The binder covers a mostly helical surface on the resolvase/invertase-type recombinase catalytic domain of a Syntrophobacteraceae protein. Charged side chains are plentiful there, with a few leucines, a tyrosine and a glycine among them. The binder is a 63-residue minibinder that meets this surface with two helices. Every effect on binding described here is inferred from computed structures of the complex and their computed interface quality, and nothing is measured.

Target: MADKITAIYLMVRYEELKPEDQGSYEAPLKRQKEECLRFLEQKTGEKKEENVEVYTKRSQLLKDIERDRVQRLVVYSVDRLGSNKEEIDGLLYELQLRQVELLSVTE

Starting binder: SEIERELAFLRRIRRGVYRSRRETVSAAYVNRFDRELHADLTDLAAYLARLLDRINARIRALQ

A model of the two together, with the target as the first chain:
């Protein structure tokens, strides 16, 4: 009950796979995680973030947001949050109402 | 007015979330024999339904 978390949501699209990845999402997800963590450190000024949870399943992230467990959400880009602009805008609206800080590495 | 602009915004996002829920429900059915994927899509559809309920409640409050 005490502390809310910083959530990092990772999603890599098929077209972002490189030939050296050989069809596996493991390496590109690790790279995205590292970029998100670096960005988080840059924005917070803290080298070791506590209460950070990494999500690869959007449904689980959204459940935790509904449970008010999340104070900050980090994504590589805002378009990772949904399948169309209107859905994304609905999710952004909910984040704002719940006072969840959104950090996006790219636009 | 500000209320009319918010209503228009809420109705626009409602359409998008509604469409996403429909697509998610359909995807859950299509993948019903892949238990992990089916469970994830079912959970997502349930979340989108709850979000629609909240959007509808907000729209009713502003009308």
């Amino acid at each position: 009950m005490a502390d809310k978390i910083t959530a990092i949501y990772l999603m890599v699209r098929y077209e972002e796979l490189k030939p050296e990845d050989q069809g596996s999402y493991e390496a590109p997800l690790k790279r995205q995680k590292e970029e998100c963590l670096r960005f988080l450190e840059q924005k917070t000024g803290e080298k070791k973030e506590e209460n950070v949870e990494v999500y690869t399943k959007r449904s689980q992230l959204l459940k935790d947001i509904e449970r008010d467990r999340v104070q900050r959400l980090v994504v590589y880009s805002v378009d990772r949050l949904g399948s169309n602009k209107e859905e994304i805008d609905g999710l952004l609206y909910e984040l704002q109402l719940r006072q969840v800080e959104l950090l996006s590495v790219t636009e | 007015s500000e209320i009319e602009r918010e209503l228009a915004f809420l109705r626009r996002i409602r359409r998008g979330v509604y469409r996403s829920r429909r697509e998610t429900v359909s995807a859950a059915y299509v993948n019903r024999f892949d238990r992990e994927l089916h469970a994830d899509l079912t959970d997502l559809a349930a979340y989108l339904a709850r979000l629609l309920d909240r959007i509808n409640a907000r729209i009713r409050a502003l009308q």

Each round edits the parent sequence, meaning the best binder so far, and is compared with it. Binder positions 6 to 23 lie in helix 1, and 36 to 58 in helix 2.

Round 1 makes I13K and D43Q. I13 rests against target D89 and G90, and D43 forms a salt bridge with target K63. How does the binder respond?

Prediction: The modelled interface deteriorates sharply, with no reliable placement of the binder. Lysine may suit the shallow surface at the glycine poorly, and glutamine gives up a charge pair, but the two effects cannot be separated.

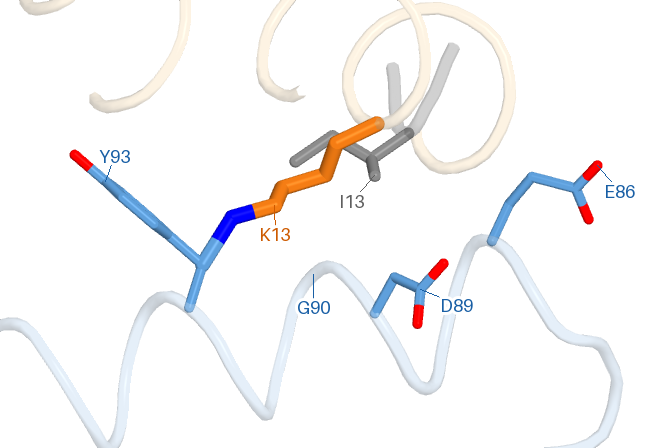
I13K beside target E86, D89, G90 and Y93, with the old side chain gray, the new one orange and target residues blue. Each close-up shows one of several predicted models, with close polar atoms joined by dashes; a bond that most other predictions lack is treated as absent in the text.

Round 2 tries R12N and D43W. R12 pairs with target D89, and D43 with target K63. What comes of trading these charges for an amide and a large ring?

Prediction: The variant is predicted to bind worse. W43 lies across target S59, L62 and K63, but N12 only grazes target E86. Binder I55 reaches target Y93, while L44 loses target R58. The new packing apparently does not repay the lost contacts.

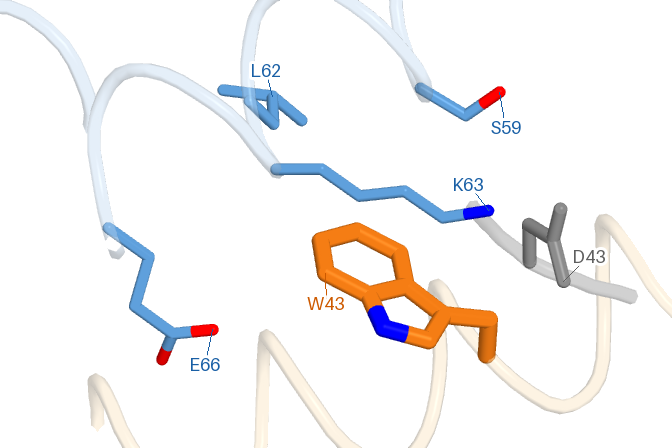
D43W with target S59, L62, K63 and E66.

Round 3 combines E6R, R19M, E36G and L44S. E6 hydrogen-bonds to target Y93, R19 brushes target N84, E36 pairs with target K57, and L44 leans on target R58. Where does this leave the interface?

Prediction: It is a large predicted loss. R6, M19 and G36 make no lasting contact, S44 only skims target R58 and S59, and binder Y47 leaves target L91. Removing contacts from both helices at once probably loosens the fit.

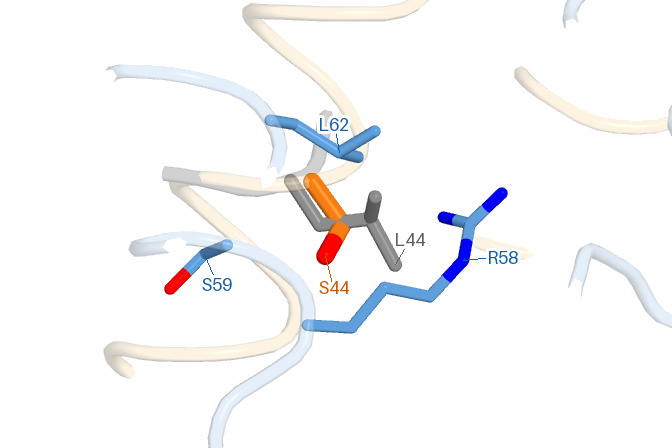
L44S with target R58, S59 and L62.

Round 4 brings G16I, R19L, E36Q and R54I. G16 and R19 lightly touch target E86 and N84, respectively. E36 pairs with target K57, and R54 with target E66 and E94, close to the like charge of target R98. Does a less charged face help?

Prediction: The variant scores far below the parent sequence, and its position is uncertain. Lost salt bridges could be responsible, as could added bulk where glycine lets the helix approach closely.

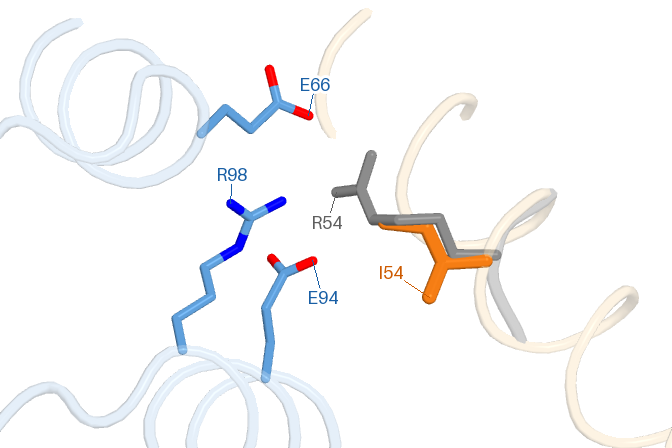
R54I laid onto the parent's pose, with target E66, E94 and R98.

Round 5 introduces I13V and Y47A. I13 sits on target D89 and G90, while Y47 covers target L62, E66 and L91 and hydrogen-bonds to target E94. What happens when both shrink?

Prediction: The binder is predicted to bind better, and this becomes the parent sequence. V13 keeps the same partners, and A47 retains only target L62. Binder V17 gains target E87, L44 gains target S59, and the binder's own R58 hydrogen-bonds to target Y93. R12 and D43 lose their salt bridges. Smaller side chains may let the helices settle differently, though neither edit can claim the gain alone.

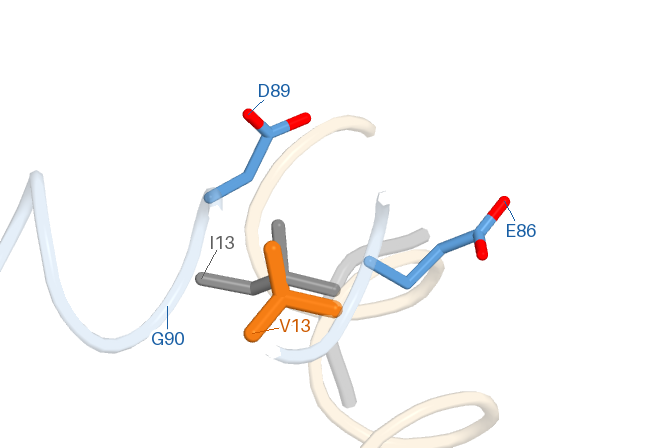
I13V with target E86, D89 and G90.

Round 6 makes V13I and A46G. V13 contacts target D89 and G90, and A46 has no regular partner. How much do two changes of one carbon each matter?

Prediction: This is a much poorer predicted binder, with no dependable binding geometry. Isoleucine fits position 13 in the starting design, so suspicion falls on glycine, which tends to destabilize helices. The contacts do not settle the matter.

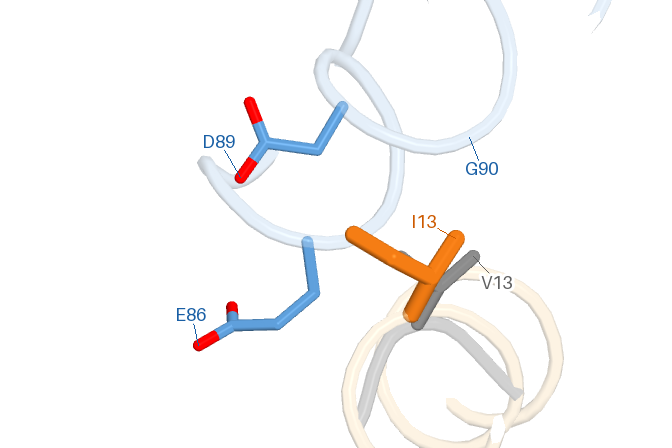
V13I laid onto the parent's pose, with target E86, D89 and G90.

Round 7 pairs E36Q with R54Y. E36 forms a salt bridge with target K57, and R54 forms one with target E94 while lying near target R98. Is relieving that repulsion worth the charges?

Prediction: The predicted loss is large, and the binder finds no convincing placement. As in round 4, charges at both 36 and 54 are gone, which suggests that at least one of them helps position helix 2.

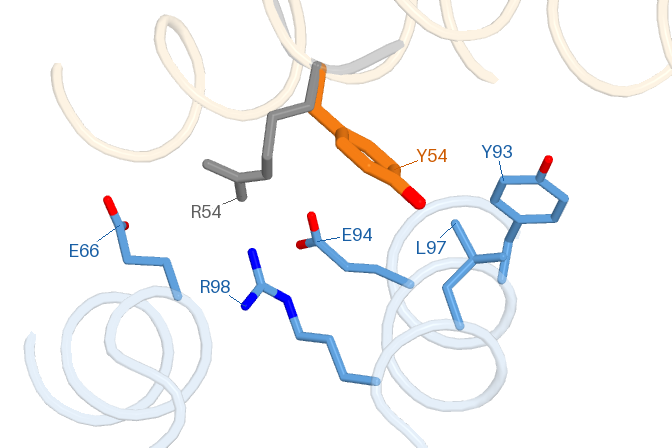
R54Y laid onto the parent's pose, with target E66, Y93, E94, L97 and R98.

Round 8 applies V13I, D40E, D43A and L44D. V13 meets target D89 and G90, and D40 touches target K57 and hydrogen-bonds to target S59. D43 grazes target S59 and Q60, and L44 lies against target R58 and S59. What does moving the acids do?

Prediction: Predicted binding is essentially unchanged, so the parent sequence stays. E40 and D44 form salt bridges with target K57 and R58, I13 adds target Y93, and A43 skims target S59. Binder L51 and R54 gain packing, while V17 loses target E87 and S20 loses target S83. The gains and losses seem to cancel, and isoleucine at 13 is tolerated in this setting.

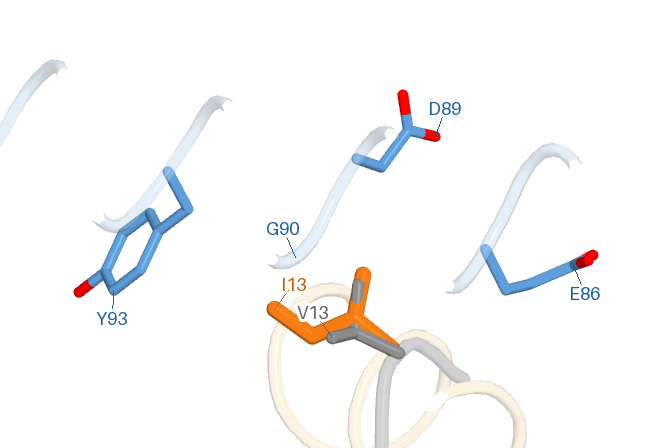
V13I with target E86, D89, G90 and Y93.

Round 9 tests E6R, R12Y, L37A and H38Y. E6 contacts and hydrogen-bonds to target Y93, R12 now only brushes target E86, and L37 and H38 have no regular partners. How does this set fare?

Prediction: The modelled interface improves, and all four edits enter the parent sequence. Y12 lies against target E86 and D89 and hydrogen-bonds to D89, while R6, A37 and Y38 make no lasting contact. Binder E23 gains a hydrogen bond to target S83, and binder R58 pairs with target E94. Binder F9, L10 and S20 lose their contacts with target D89, Y93 and N84, respectively. Tyrosine's broad ring and hydroxyl are the likeliest source of the gain, although the edit is never isolated.

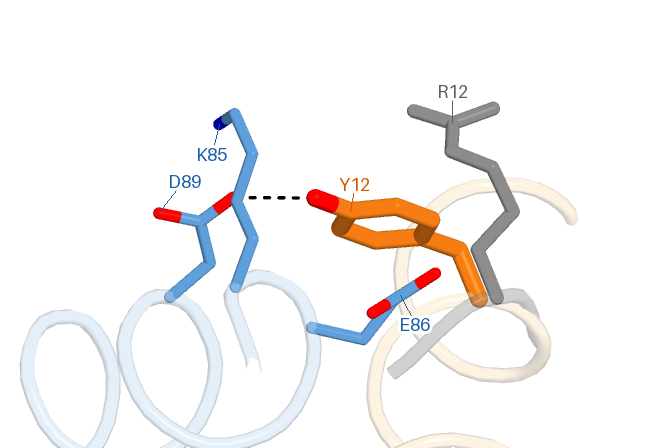
R12Y with target K85, E86 and D89.

Round 10 makes S20L and L44Q. S20 hydrogen-bonds to target S83 and E87, and L44 rests on target R58 and S59. What follows when polar and nonpolar trade places?

Prediction: The variant is predicted to bind far worse, with no trustworthy model of the complex. Leucine cannot replace serine's side-chain hydrogen bonding and may crowd the target loop. Glutamine at 44 may add to the cost.

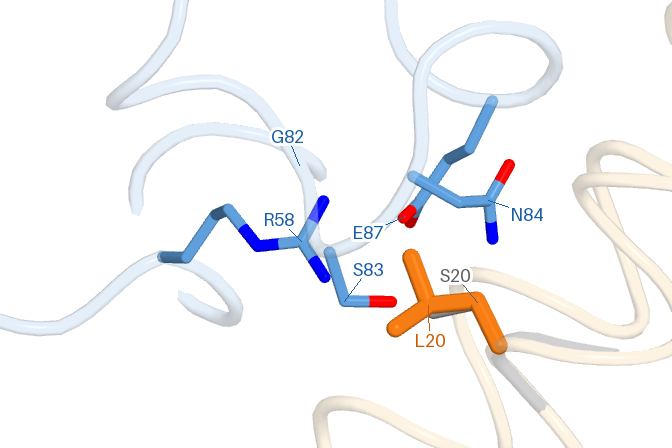
S20L laid onto the parent's pose, with target R58, G82, S83, N84 and E87.

Round 11 combines L10P, D43G, L44V and L48V. L44 contacts target R58 and S59. The others touch only lightly: L10 at target Y93, D43 at target S59 and Q60, and L48 at target R58, L62 and E87. How freely can these positions change?

Prediction: The result scores far below the parent sequence and has no clear docking position. Proline, glycine and valine all favor helices less than the residues they replace, so the fold itself may suffer.

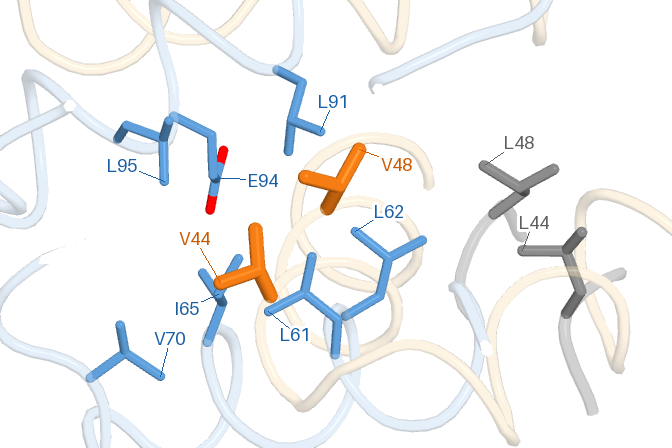
L44V and L48V laid onto the parent's pose, with target L61, L62, I65, V70, L91, E94 and L95.

Round 12 tries Y12K and G16R. Y12 lies on target E86 and D89, and the backbone of G16 hydrogen-bonds to target N84. Do positive charges suit this acidic stretch?

Prediction: A large predicted loss follows, with the binder's placement unresolved. Despite the complementary charge, lysine lacks the ring's flat surface, and arginine may not fit where the backbone comes so close.

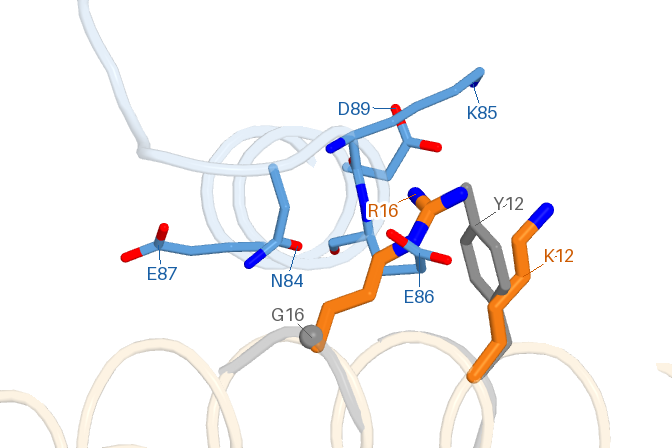
G16R and Y12K laid onto the parent's pose, with target N84, K85, E86, E87 and D89.

Round 13 makes G16L, V17M, A47K and L51F. G16 bonds through its backbone to target N84, V17 meets target E87, A47 meets target L62, and L51 grazes target E94. What do larger side chains offer?

Prediction: The modelled interface deteriorates greatly, and no arrangement is convincing. Crowding is plausible. Isoleucine, arginine and leucine at 16 all accompany large predicted losses, though always alongside other edits.

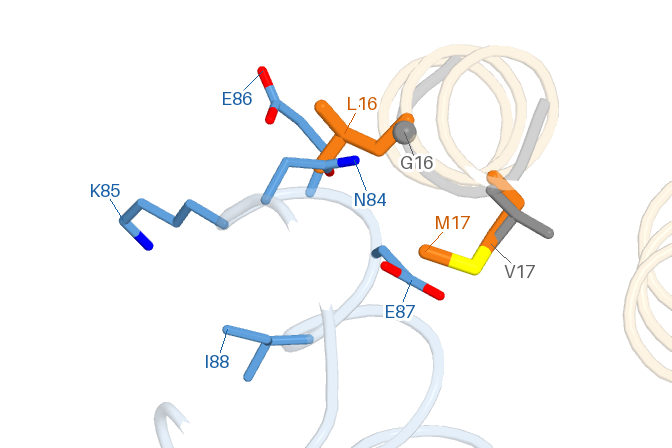
G16L and V17M laid onto the parent's pose, with target N84, K85, E86, E87 and I88.

Round 14 introduces L44I and R50M. L44 touches target R58 and S59, and R50 lies against target E66 in a salt bridge. Can nonpolar contact stand in for that pairing?

Prediction: This is a poorer predicted binder. I44 keeps only target R58, and M50 sits against target S59, L62 and K63. Binder F9 gains target D89 and D43 reaches target K57 and R58, but E36 and D40 lose their contacts with K57, and E23 loses target S83. Helix 2 appears to shift, perhaps because the pairing with E66 is gone.

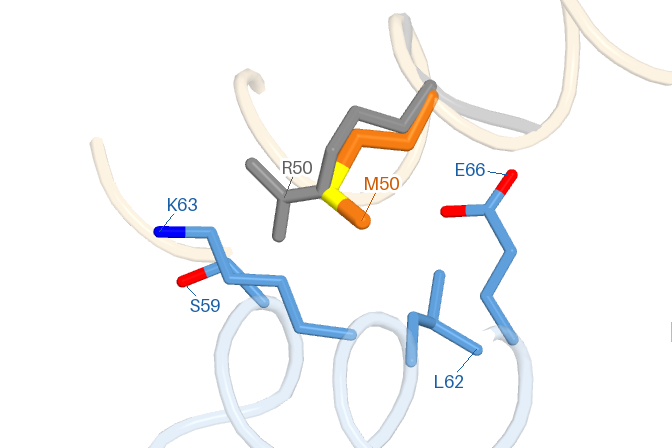
R50M with the old binder laid onto the new pose, beside target S59, L62, K63 and E66.

Round 15 makes R19Y and L44Y. R19 rests against target N84, and L44 against target R58 and S59. How do tyrosines behave here?

Prediction: The variant is predicted to bind much worse. Y44 hydrogen-bonds to target R58 and E87 and contacts target R58, S59 and L62, and binder L10 regains target Y93. However, Y19 only skims target N84, and binder E23 loses target S83. A weaker hold on that loop may matter, but the contacts explain the size of the loss poorly.

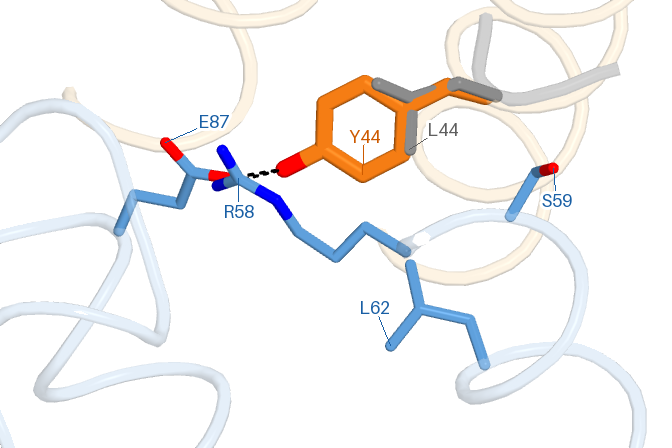
L44Y with target R58, S59, L62 and E87.

Round 16 applies F9H, Y12L, R19H and L51Y. F9 lies against target Y93, Y12 against target E86 and D89, and R19 against target N84, while L51 brushes target E94. What does redistributing the rings achieve?

Prediction: It scores far below the parent sequence, without a reliable bound position. Leucine cannot make Y12's hydrogen bond, and the histidines may fit their partners less well, but no single cause stands out.

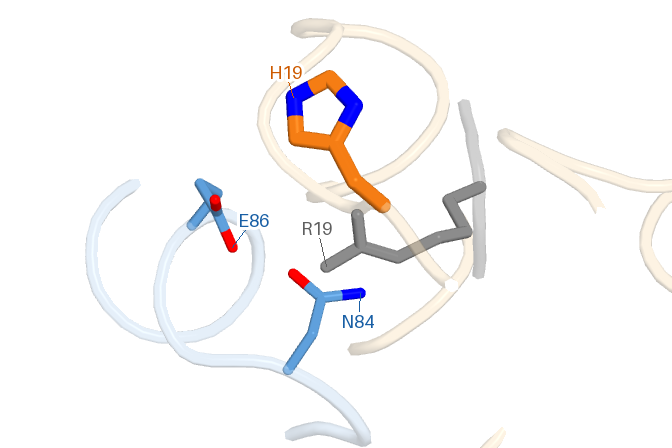
R19H laid onto the parent's pose, with target N84 and E86.

The best design overall comes from round 9 and carries E6R, R12Y, I13V, L37A, H38Y and Y47A. It is predicted to bind far better than the starting binder, and its interface is modelled with confidence.

Final binder: SEIERRLAFLRYVRRGVYRSRRETVSAAYVNRFDREAYADLTDLAAALARLLDRINARIRALQ

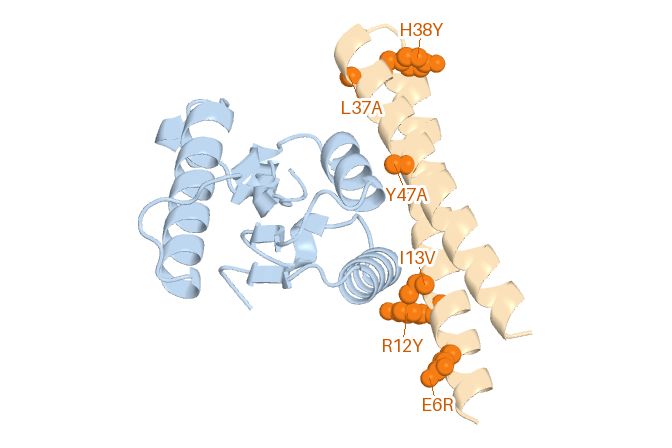
The whole final complex, with the target pale blue, the binder pale orange and side chains that differ from the start as orange spheres.

On helix 1, the predictions favor an aromatic residue at 9 against target Y93, tyrosine at 12 against target E86 and D89, and a compact nonpolar residue at 13 over target G90. Near target S83, N84 and E87, they favor glycine at 16, valine at 17, arginine at 19, and hydrogen-bonding serine and glutamate at 20 and 23.

On helix 2, they favor acids at 36 and 40 near target K57, and arginines at 50, 54 and 58 facing target E66 and E94. Between these charged groups, alanine at 47 meets target L62 and leucine at 44 meets target R58, where aspartate is also tolerated in one combination. Most of these preferences come from grouped edits and remain inferences. The predictions argue against bulk at 16 or 20, removal of the charge pairs at 36, 50 and 54, and new glycine or proline within the helices.